The target is a rubredoxin-like domain-containing protein from a Clostridiales bacterium.

Target sequence: MDQSAFFDLTYGMFLLGSSANGKPTGCIVNTVTQIGKEPPLLSVSVNKESFTGEAVKSSGLAVVNILSQSAPISLIQTFGFQSGRDTDKFLGIDWIPTADDLPVLEDGICGWLECRVKQAVEFPAQTLFILEVFDAVRLGEHVTPMTYSYYQMVMKGGVPKAAPGHRLPEEDGGPPAGPRYVCSLCNYEYDGSDGPFEFLPPDWKCPRCAAPKSKFMIRV

Starting minibinder: MNYEEKYEKMRKEDRELFEEKRQAKKEGKSEEEVKEALDKFLKARKERKEFRKEWIEKIEKEYDNQ

The two are predicted to dock like this:
């Protein structure tokens, strides 16, 4: 089987979000597709190792954040194509809860779709969710959606081996792993000169614009 | 008020407007009322994003001595 034939499938880029015990959870997915207009239905394939997929199944609720080309690569790196329980990935990120406590990103998105689970179809490594959209927000006309190929080719982002369209490392350009912290006000990227960002004192300020530490975002 | 203080005030106002939209939907207000609340949030968010862009441009010009 020629595995490179799959490289020509086209995908978007999304942050799939849900809530567990009042805490937000999210993971990056590229498999959101509209499968019906009336009612408005989506499909999304989620890795069974994803904590977010577990939260979607148990709560019956999800939000699809449609990523824009302005989303920083650090956002994608932080959330990853699967989410774990062991880090609070929403620390230092500007987000808003919906009426159902679903996490909506304030930046790097075209808009969002609020959904309830209609069906979950189980496969060996994936759960296929059928989602009914019950509310939707579009942020503007000048916001370009991020595609999976834009992420891979322009941003040179890495892809998990289990993800659809995984390519060899030499093809993706091998950018460094790990979160980048960027001032949301002046776009200064923390260079690590004072140690890990997580350990900076609470009164630390951006050396470029004096913004407080709380204004730094994980950036892609 | 400096740029940082103004930006944070605008963020707080944006979150209050989004909360108003959330409460209107939760209370079962009309679709028109919910949309009006959402449009207020979207307008305020757009103004805050434009303010941040202007702020960043001023910082970059000052850094370049321009």
């Amino acid at each position: 089987m020629d595995q490179s034939a799959f490289f020509d499938l086209t995908y978007g880029m999304f942050l799939l979000g849900s809530s567990a015990n009042g805490k937000p959870t999210g993971c990056i997915v590229n498999t959101v597709t509209q499968i019906g207009k009336e009612p408005p239905l989506l499909s999304v394939s989620v890795n069974k190792e994803s904590f977010t997929g577990e939260a979607v199944k148990s709560s019956g609720l999800a939000v699809v954040n449609i990523l824009s080309q302005s989303a920083p690569i650090s956002l994608i790196q932080t959330f990853g194509f699967q989410s774990g329980r062991d880090t609070d990935k929403f620390l230092g990120i500007d987000w808003i809860p919906t009426a159902d406590d679903l996490p909506v990103l304030e930046d790097g998105i075209c808009g969002w779709l609020e959904c309830r689970v209609k069906q979950a179809v189980e496969f060996p490594a994936q759960t296929l969710f059928i989602l009914e959209v019950f509310d939707a927000v579009r942020l503007g006309e000048h916001v370009t959606p991020m595609t999976y190929s834009y992420y891979q080719m322009v941003m040179k982002g890495g892809v998990p081996k289990a993800a659809p369209g995984h390519r060899l490392p030499e093809e993706d350009g091998g950018p460094p792993a790990g979160p980048r912290y960027v001032c949301s006000l002046c776009n200064y990227e923390y260079d690590g000169s004072d140690g890990p960002f997580e350990f900076l004192p609470p009164d630390w300020k951006c050396p470029r614009c004096a913004a407080p530490k709380s204004k730094f975002m994980i950036r892609v | 008020m400096n740029y940082e203080e103004k930006y944070e005030k605008m963020r707080k106002e944006d979150r209050e407007l989004f909360e108003e939209k959330r409460q209107a939907k939760k209370e079962g207000k009309s679709e028109e009322e919910v949309k009006e609340a959402l449009d207020k949030f979207l307008k305020a968010r757009k103004e805050r994003k434009e303010f941040r862009k202007e702020w960043i441009e001023k910082i970059e010009k000052e850094y370049d001595n321009q």

Every structure and binding outcome here is a computer prediction, not a measurement.

Suppose you can only afford variants predicted to bind better. Does arginine 48 to leucine, in the binder's second helix, qualify? The starting design has no reliable pose, so the arginine has no known partner. It doesn't qualify: predicted binding goes down. The variant has no reliable pose either, which leaves the drop unexplained, and the starting design stays.

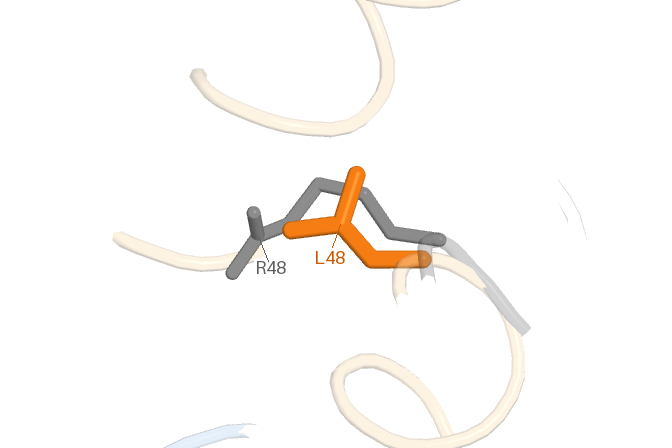
Arginine 48 to leucine, with the old side chain gray and the new one orange; target residues would be blue, but none is near enough to draw. Each close-up shows one of several predicted models, with close polar atoms joined by dashes; the discussion ignores those that don't recur across predictions.

What are glutamate 8 to aspartate, phenylalanine 18 to tyrosine and arginine 22 to methionine in the first helix, plus arginine 45 to lysine in the second, likely to do to binding? Their original contacts are likewise unknown. They likely diminish it. The placement remains uncertain, no single substitution can be blamed, and all four are dropped.

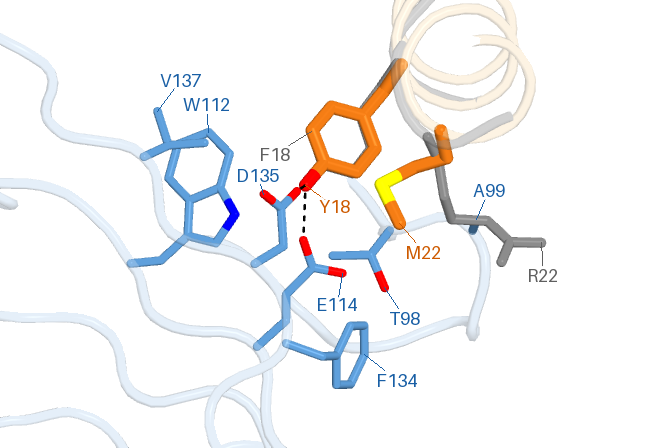
Phenylalanine 18 to tyrosine and arginine 22 to methionine, near the target's Thr98, Ala99, Trp112 and Glu114.

Is it fair to say that glutamate 60 to lysine, another second-helix position with no known partner, outperforms the starting design? Yes, it does in the prediction. The binder now settles into a credible pose, with its Lys60 against Cys209 in a target loop. Reversing the charge may suit this acid-rich target, although the one contact cannot fully explain the gain. This becomes the best design so far.

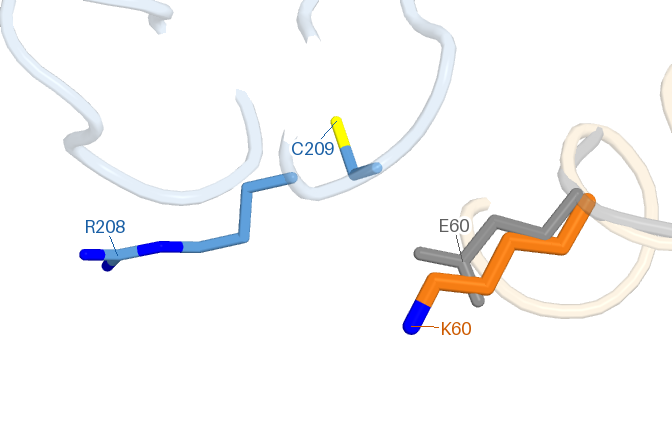
Glutamate 60 to lysine, beside the target's Arg208 and Cys209.

Would you expect glutamate 4 to alanine, arginine 15 to histidine and isoleucine 59 to glutamate to destabilise the complex? In the first helix, Glu4 forms a salt bridge with the target's Lys215, while Arg15 pairs with its Glu106 and hydrogen-bonds to its Trp95 backbone. In the second, Ile59 rests on the target's Ala210 and Ala211. Yes, the complex is likely destabilised, and severely. No dependable pose remains. Disrupting two charge pairs and putting an acid against nonpolar residues could each contribute, and the set is discarded.

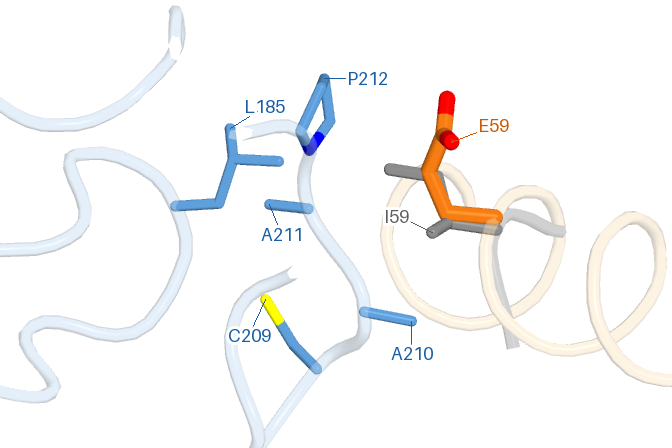
Isoleucine 59 to glutamate, overlaid on the earlier pose near the target's Leu185, Ala210, Ala211 and Pro212.

Up, down or flat: how does arginine 22 to phenylalanine affect predicted binding? This first-helix arginine lies along the target's Pro97, Thr98 and Ala99, hydrogen-bonds to the Thr98 backbone and forms a salt bridge with Asp101. Down. The ring still touches Thr98 and Ala99 but can make neither polar link, which probably explains the loss. The binder's Lys25 and Lys26 also lose contacts, while its Arg52 gains a salt bridge to the target's Asp107. Arg22 stays.

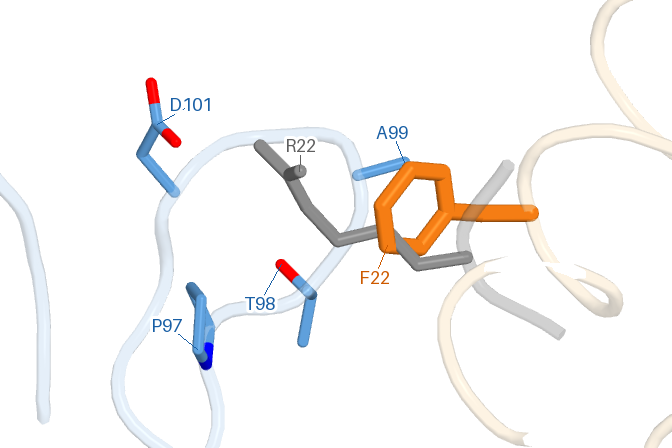
Arginine 22 to phenylalanine, with the target's Pro97, Thr98, Ala99 and Asp101.

On a budget reserved for improvements, does arginine 22 to valine make the cut, replacing that same network of contacts with a small branched side chain? It doesn't; predicted binding falls. Valine reaches only the target's Thr98, and the binder's Lys25 loses its salt bridge to the target's Glu114. With both a large and a small nonpolar residue falling short, the site appears to want arginine's combination of reach, charge and hydrogen bonding, so the arginine is retained.

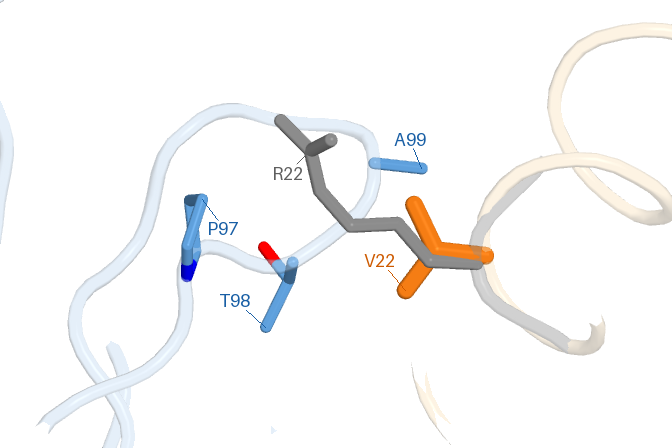
Arginine 22 to valine, with the target's Pro97, Thr98 and Ala99.

What is the likely effect on binding of phenylalanine 18 to isoleucine, arginine 45 to alanine and isoleucine 56 to arginine? The binder's Phe18 covers the target's Ile96 and Trp112. Its Arg45 engages the target's Glu106 backbone, Asp107 and Leu139, and its Ile56, further along the second helix, meets Leu185 and Cys209. They likely diminish it sharply. The pose becomes unreliable, perhaps because two side chains shrink while a charge enters a nonpolar patch. Their shares cannot be separated, and none is kept.

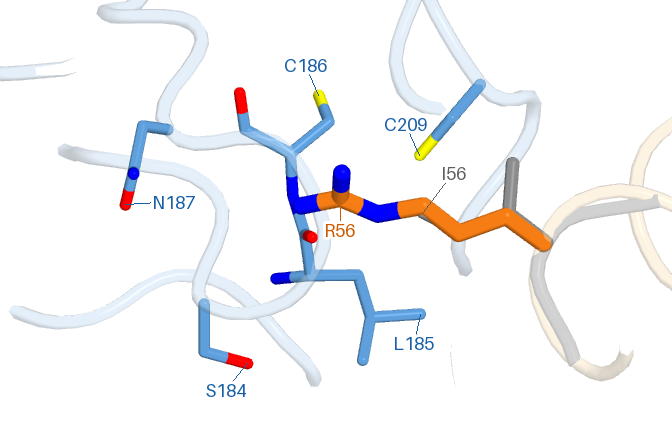
Isoleucine 56 to arginine, overlaid on the earlier pose near the target's Leu185, Cys186 and Cys209.

Does tryptophan 55 to tyrosine outperform the best design so far? The tryptophan sits in the second helix, against Leu185 in a target loop. No, predicted performance is on par. Tyrosine leans on the same leucine, suggesting that either aromatic ring supplies enough surface. The design keeps Trp55.

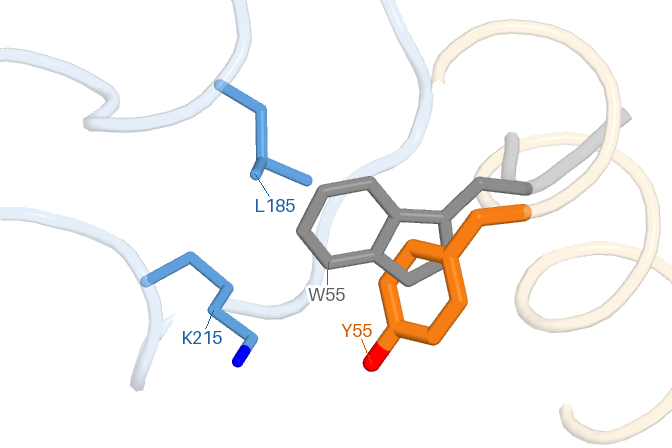
Tryptophan 55 to tyrosine, with the target's Leu185 and Lys215.

Should lysine 49 to isoleucine, phenylalanine 51 to asparagine and arginine 52 to lysine, all in the second helix, destabilise the complex? Lys49 pairs with the target's Asp107, and Phe51 has no consistent partner. Arg52 lies against the target's Leu185 and hydrogen-bonds to the backbone of Ser184 and Leu185. Yes, the complex is likely destabilised. Ile49 only grazes Asp107, neither Asn51 nor Lys52 holds a contact, and the binder's Trp55, Ile56 and Tyr63 each lose one. This stretch of helix seems to loosen from the target, though no one substitution is singled out. The set is dropped.

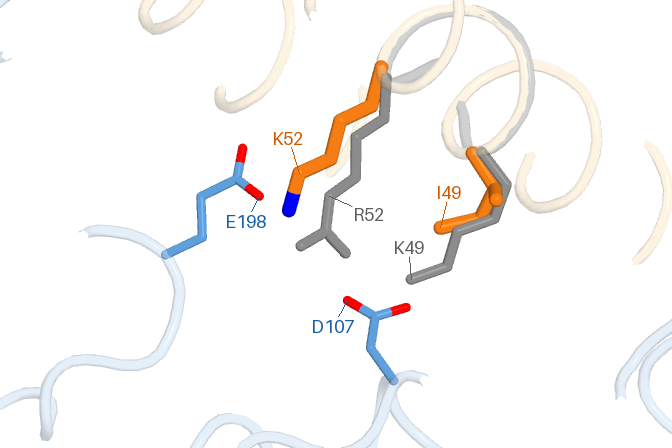
Arginine 52 to lysine and lysine 49 to isoleucine, with the target's Asp107 and Glu198.

Now take arginine 52 to lysine alone, at the residue that grips the target's Ser184 and Leu185. Does predicted binding go up, go down or stay flat? Up. Lysine keeps the packing and backbone hydrogen bond at Leu185 but gives up Ser184, and the binder's Ile56 loses the target's Cys209, so the contacts do not explain the improvement. The previous step's decline probably involved its other substitutions or their combination. Lys52 joins the best design so far.

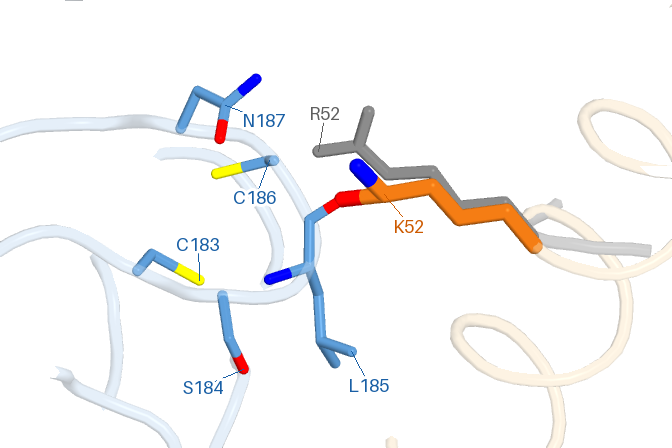
Arginine 52 to lysine, beside the target's Ser184, Leu185 and Cys186.

If only predicted gains are worth paying for, does phenylalanine 18 to valine qualify? The ring reaches from the first helix to Ile96 and Trp112 in the target's strands. It doesn't; predicted binding drops steeply. Valine makes no lasting contact, and the binder's Trp55 loses the target's Lys215. Lost packing may matter in this sequence, as may the poor fit of a beta-branched residue in a helix. The substitution is discarded.

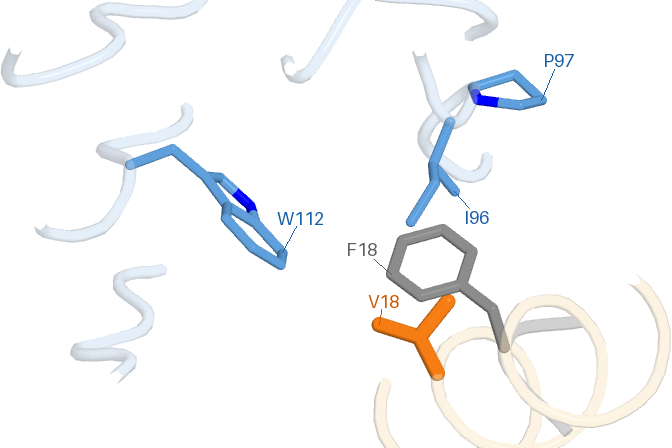
Phenylalanine 18 to valine, with the target's Ile96, Pro97 and Trp112.

What is arginine 45 to histidine likely to do to binding? Here the arginine forms salt bridges with the target's Asp107 and Glu141, hydrogen-bonds to its Glu106 backbone and lies on its Leu139. Likely nothing much. Histidine keeps only the Leu139 contact, and the binder's Phe41 moves against that leucine too. Extra packing may offset the lost polar links, or those exposed links may contribute little. The best design so far is unchanged.

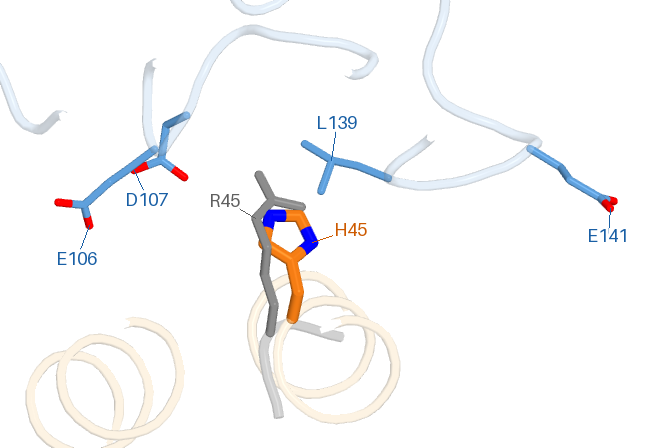
Arginine 45 to histidine, with the target's Glu106, Asp107, Leu139 and Glu141.

Can we say that lysine 21 to arginine, lysine 49 to methionine and glutamate 57 to alanine together outperform the best design so far? Lys21, in the first helix, pairs with the target's Asp135. In the second, Lys49 pairs with the target's Asp107 and Glu57 has no regular partner. Yes, the variant is predicted to do better. Arg21 preserves its salt bridge, Met49 merely brushes Asp107, and Ala57 stays clear of the target. Arginine's broader charged tip or alanine's preference for helices might help, but the credit cannot be assigned. All three are carried forward.

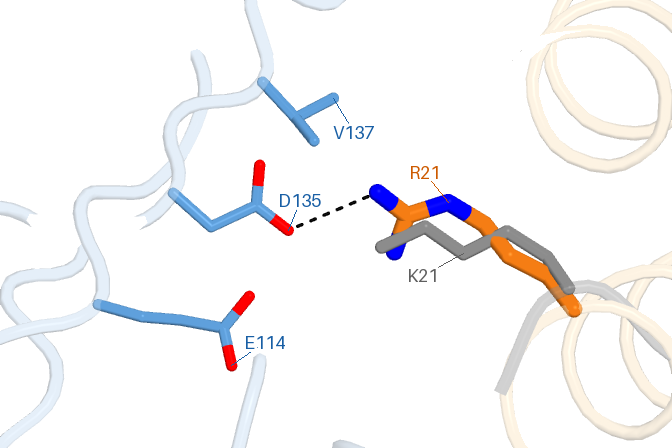
Lysine 21 to arginine, with the target's Glu114, Asp135 and Val137.

Would you expect arginine 11 to lysine, phenylalanine 18 to alanine, glutamate 20 to valine and arginine 45 to histidine to destabilise the complex? Arg11, in the first helix, pairs with the target's Asp94 and Glu106, and Glu20 holds no contact. Phe18 still covers the target's Ile96 and Trp112, and Arg45 engages its Glu106, Asp107 and Leu139. No, the complex is likely stabilised, and all four are adopted.

Lys11 keeps the Asp94 bridge, Ala18 scarcely reaches Ile96, Val20 has no partner, and His45 stays on Leu139. Elsewhere, the binder's Phe41 now meets the target's Trp112, its Arg15 adds a bridge to Asp94, and its Arg48 bonds to the Glu106 backbone. This rearrangement may compensate for the missing ring at position 18, where alanine also suits a helix better than valine does. Histidine 45 was neutral on its own earlier, and the gain belongs to the set.

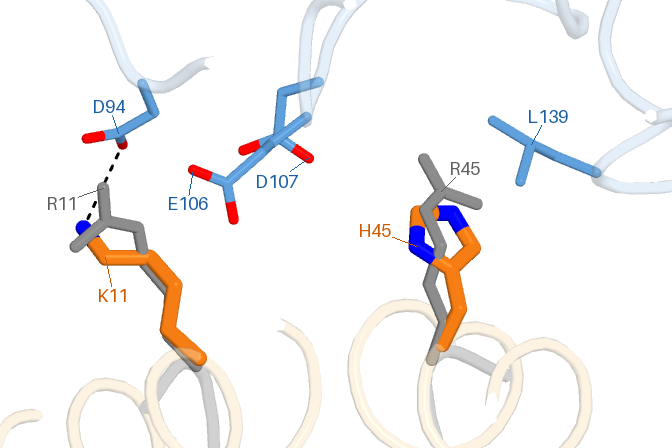
Arginine 45 to histidine and arginine 11 to lysine, with the target's Asp94, Glu106, Asp107 and Leu139.

Up, down or flat for aspartate 64 to glycine, near the end of the second helix, where the aspartate has no stable target contact? The prediction is flat. Glycine just skims the target's Lys205 and Ala210, so this position probably lies too far toward the edge to matter much. Asp64 remains.

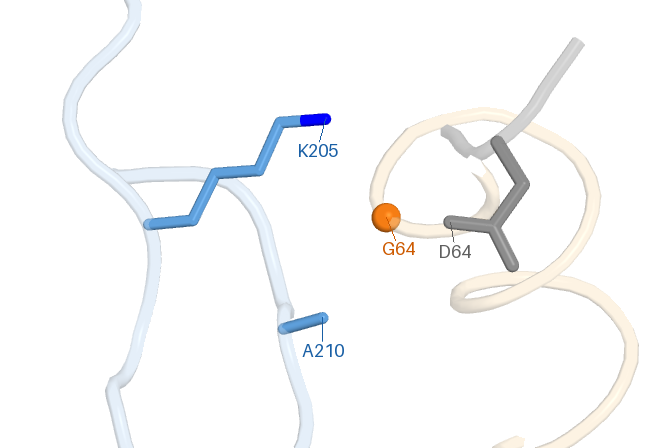
Aspartate 64 to glycine, with the target's Lys205 and Ala210.

With the budget still limited to improvements, does tryptophan 55 to tyrosine qualify in the updated design, where the tryptophan still rests on the target's Leu185? It doesn't; predicted binding is flat. Tyrosine keeps Leu185 and adds packing and a hydrogen bond with the target's Lys215, but the binder's Ile59 slips off Leu185. These changes may cancel out, and Trp55 stays.

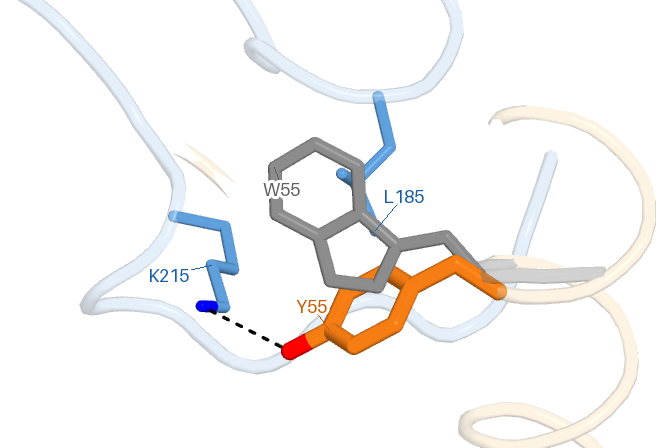
Tryptophan 55 to tyrosine in the updated design, with the target's Leu185 and Lys215.

What are glutamate 8 to lysine, leucine 17 to lysine and isoleucine 59 to leucine likely to do to binding? The two first-helix residues make no persistent target contact, while Ile59 nestles against the target's Leu185, Ala211 and Pro212. Likely very little. None of the new side chains holds a contact. The binder's Lys11 gains a bridge to the target's Asp107 as its Lys52 loses one, and its Arg48 lets go of the Glu106 backbone. Added positive charge might balance the lost packing, but that is uncertain, and the set is not kept.

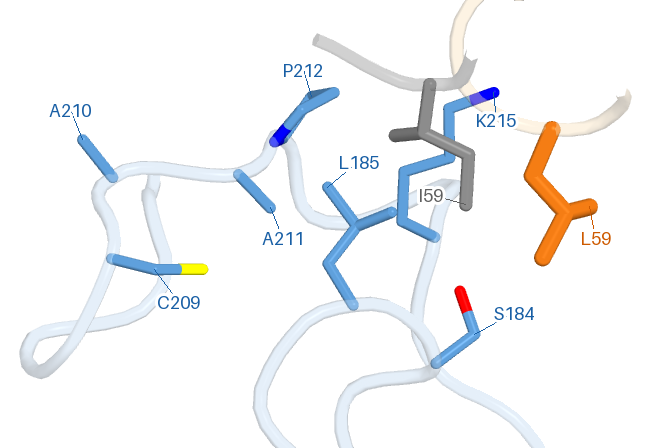
Isoleucine 59 to leucine, with the target's Leu185, Ala211 and Pro212.

The best design overall is therefore the one that adds Lys11, Ala18, Val20 and His45 to the earlier Lys60, Lys52, Arg21, Met49 and Ala57. It is predicted to bind far better than the starting design, with a confidently modelled interface.

Final sequence: MNYEEKYEKMKKEDRELAEVRRQAKKEGKSEEEVKEALDKFLKAHKERMEFKKEWIAKIKKEYDNQ

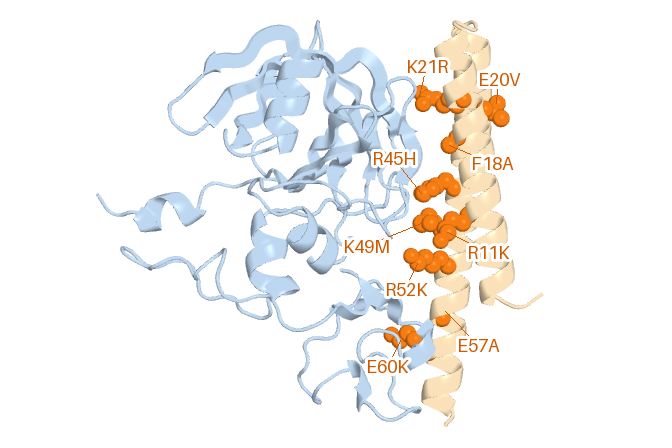
The final complex, with the target pale blue, the binder pale orange and the side chains that differ from the start as orange spheres.

For this target, the predictions favor a first helix that presents long, positive side chains to acidic residues. The binder's Lys11 and Arg15 meet the target's Asp94, with Arg15 also reaching Glu106, while its Arg21 and Lys25 meet Asp135, with Lys25 also reaching Glu114. Arginine at 22 has the clearest support, lying along the target's Pro97 to Ala99 while bonding to the backbone and to Asp101.

On the second helix, they favor mostly nonpolar packing. The binder's Leu38, Phe41, Leu42 and His45 cover the target's Trp112, Val137 and Leu139. Its Trp55, Ile56 and Ile59 gather around the target's Leu185 and the loop from Cys209 to Pro212, with tyrosine serving about equally well at 55. Lysine is preferred to arginine at 52 and to glutamate at 60.

The predictions argue against nonpolar replacements at binder position 22 and against valine at 18, although alanine there is accepted alongside other changes. Charges at 56 and 59 also look risky, but were only tried within larger sets. A modelled salt bridge is not always worth protecting, since those from positions 45 and 49 disappear while predicted binding holds or improves.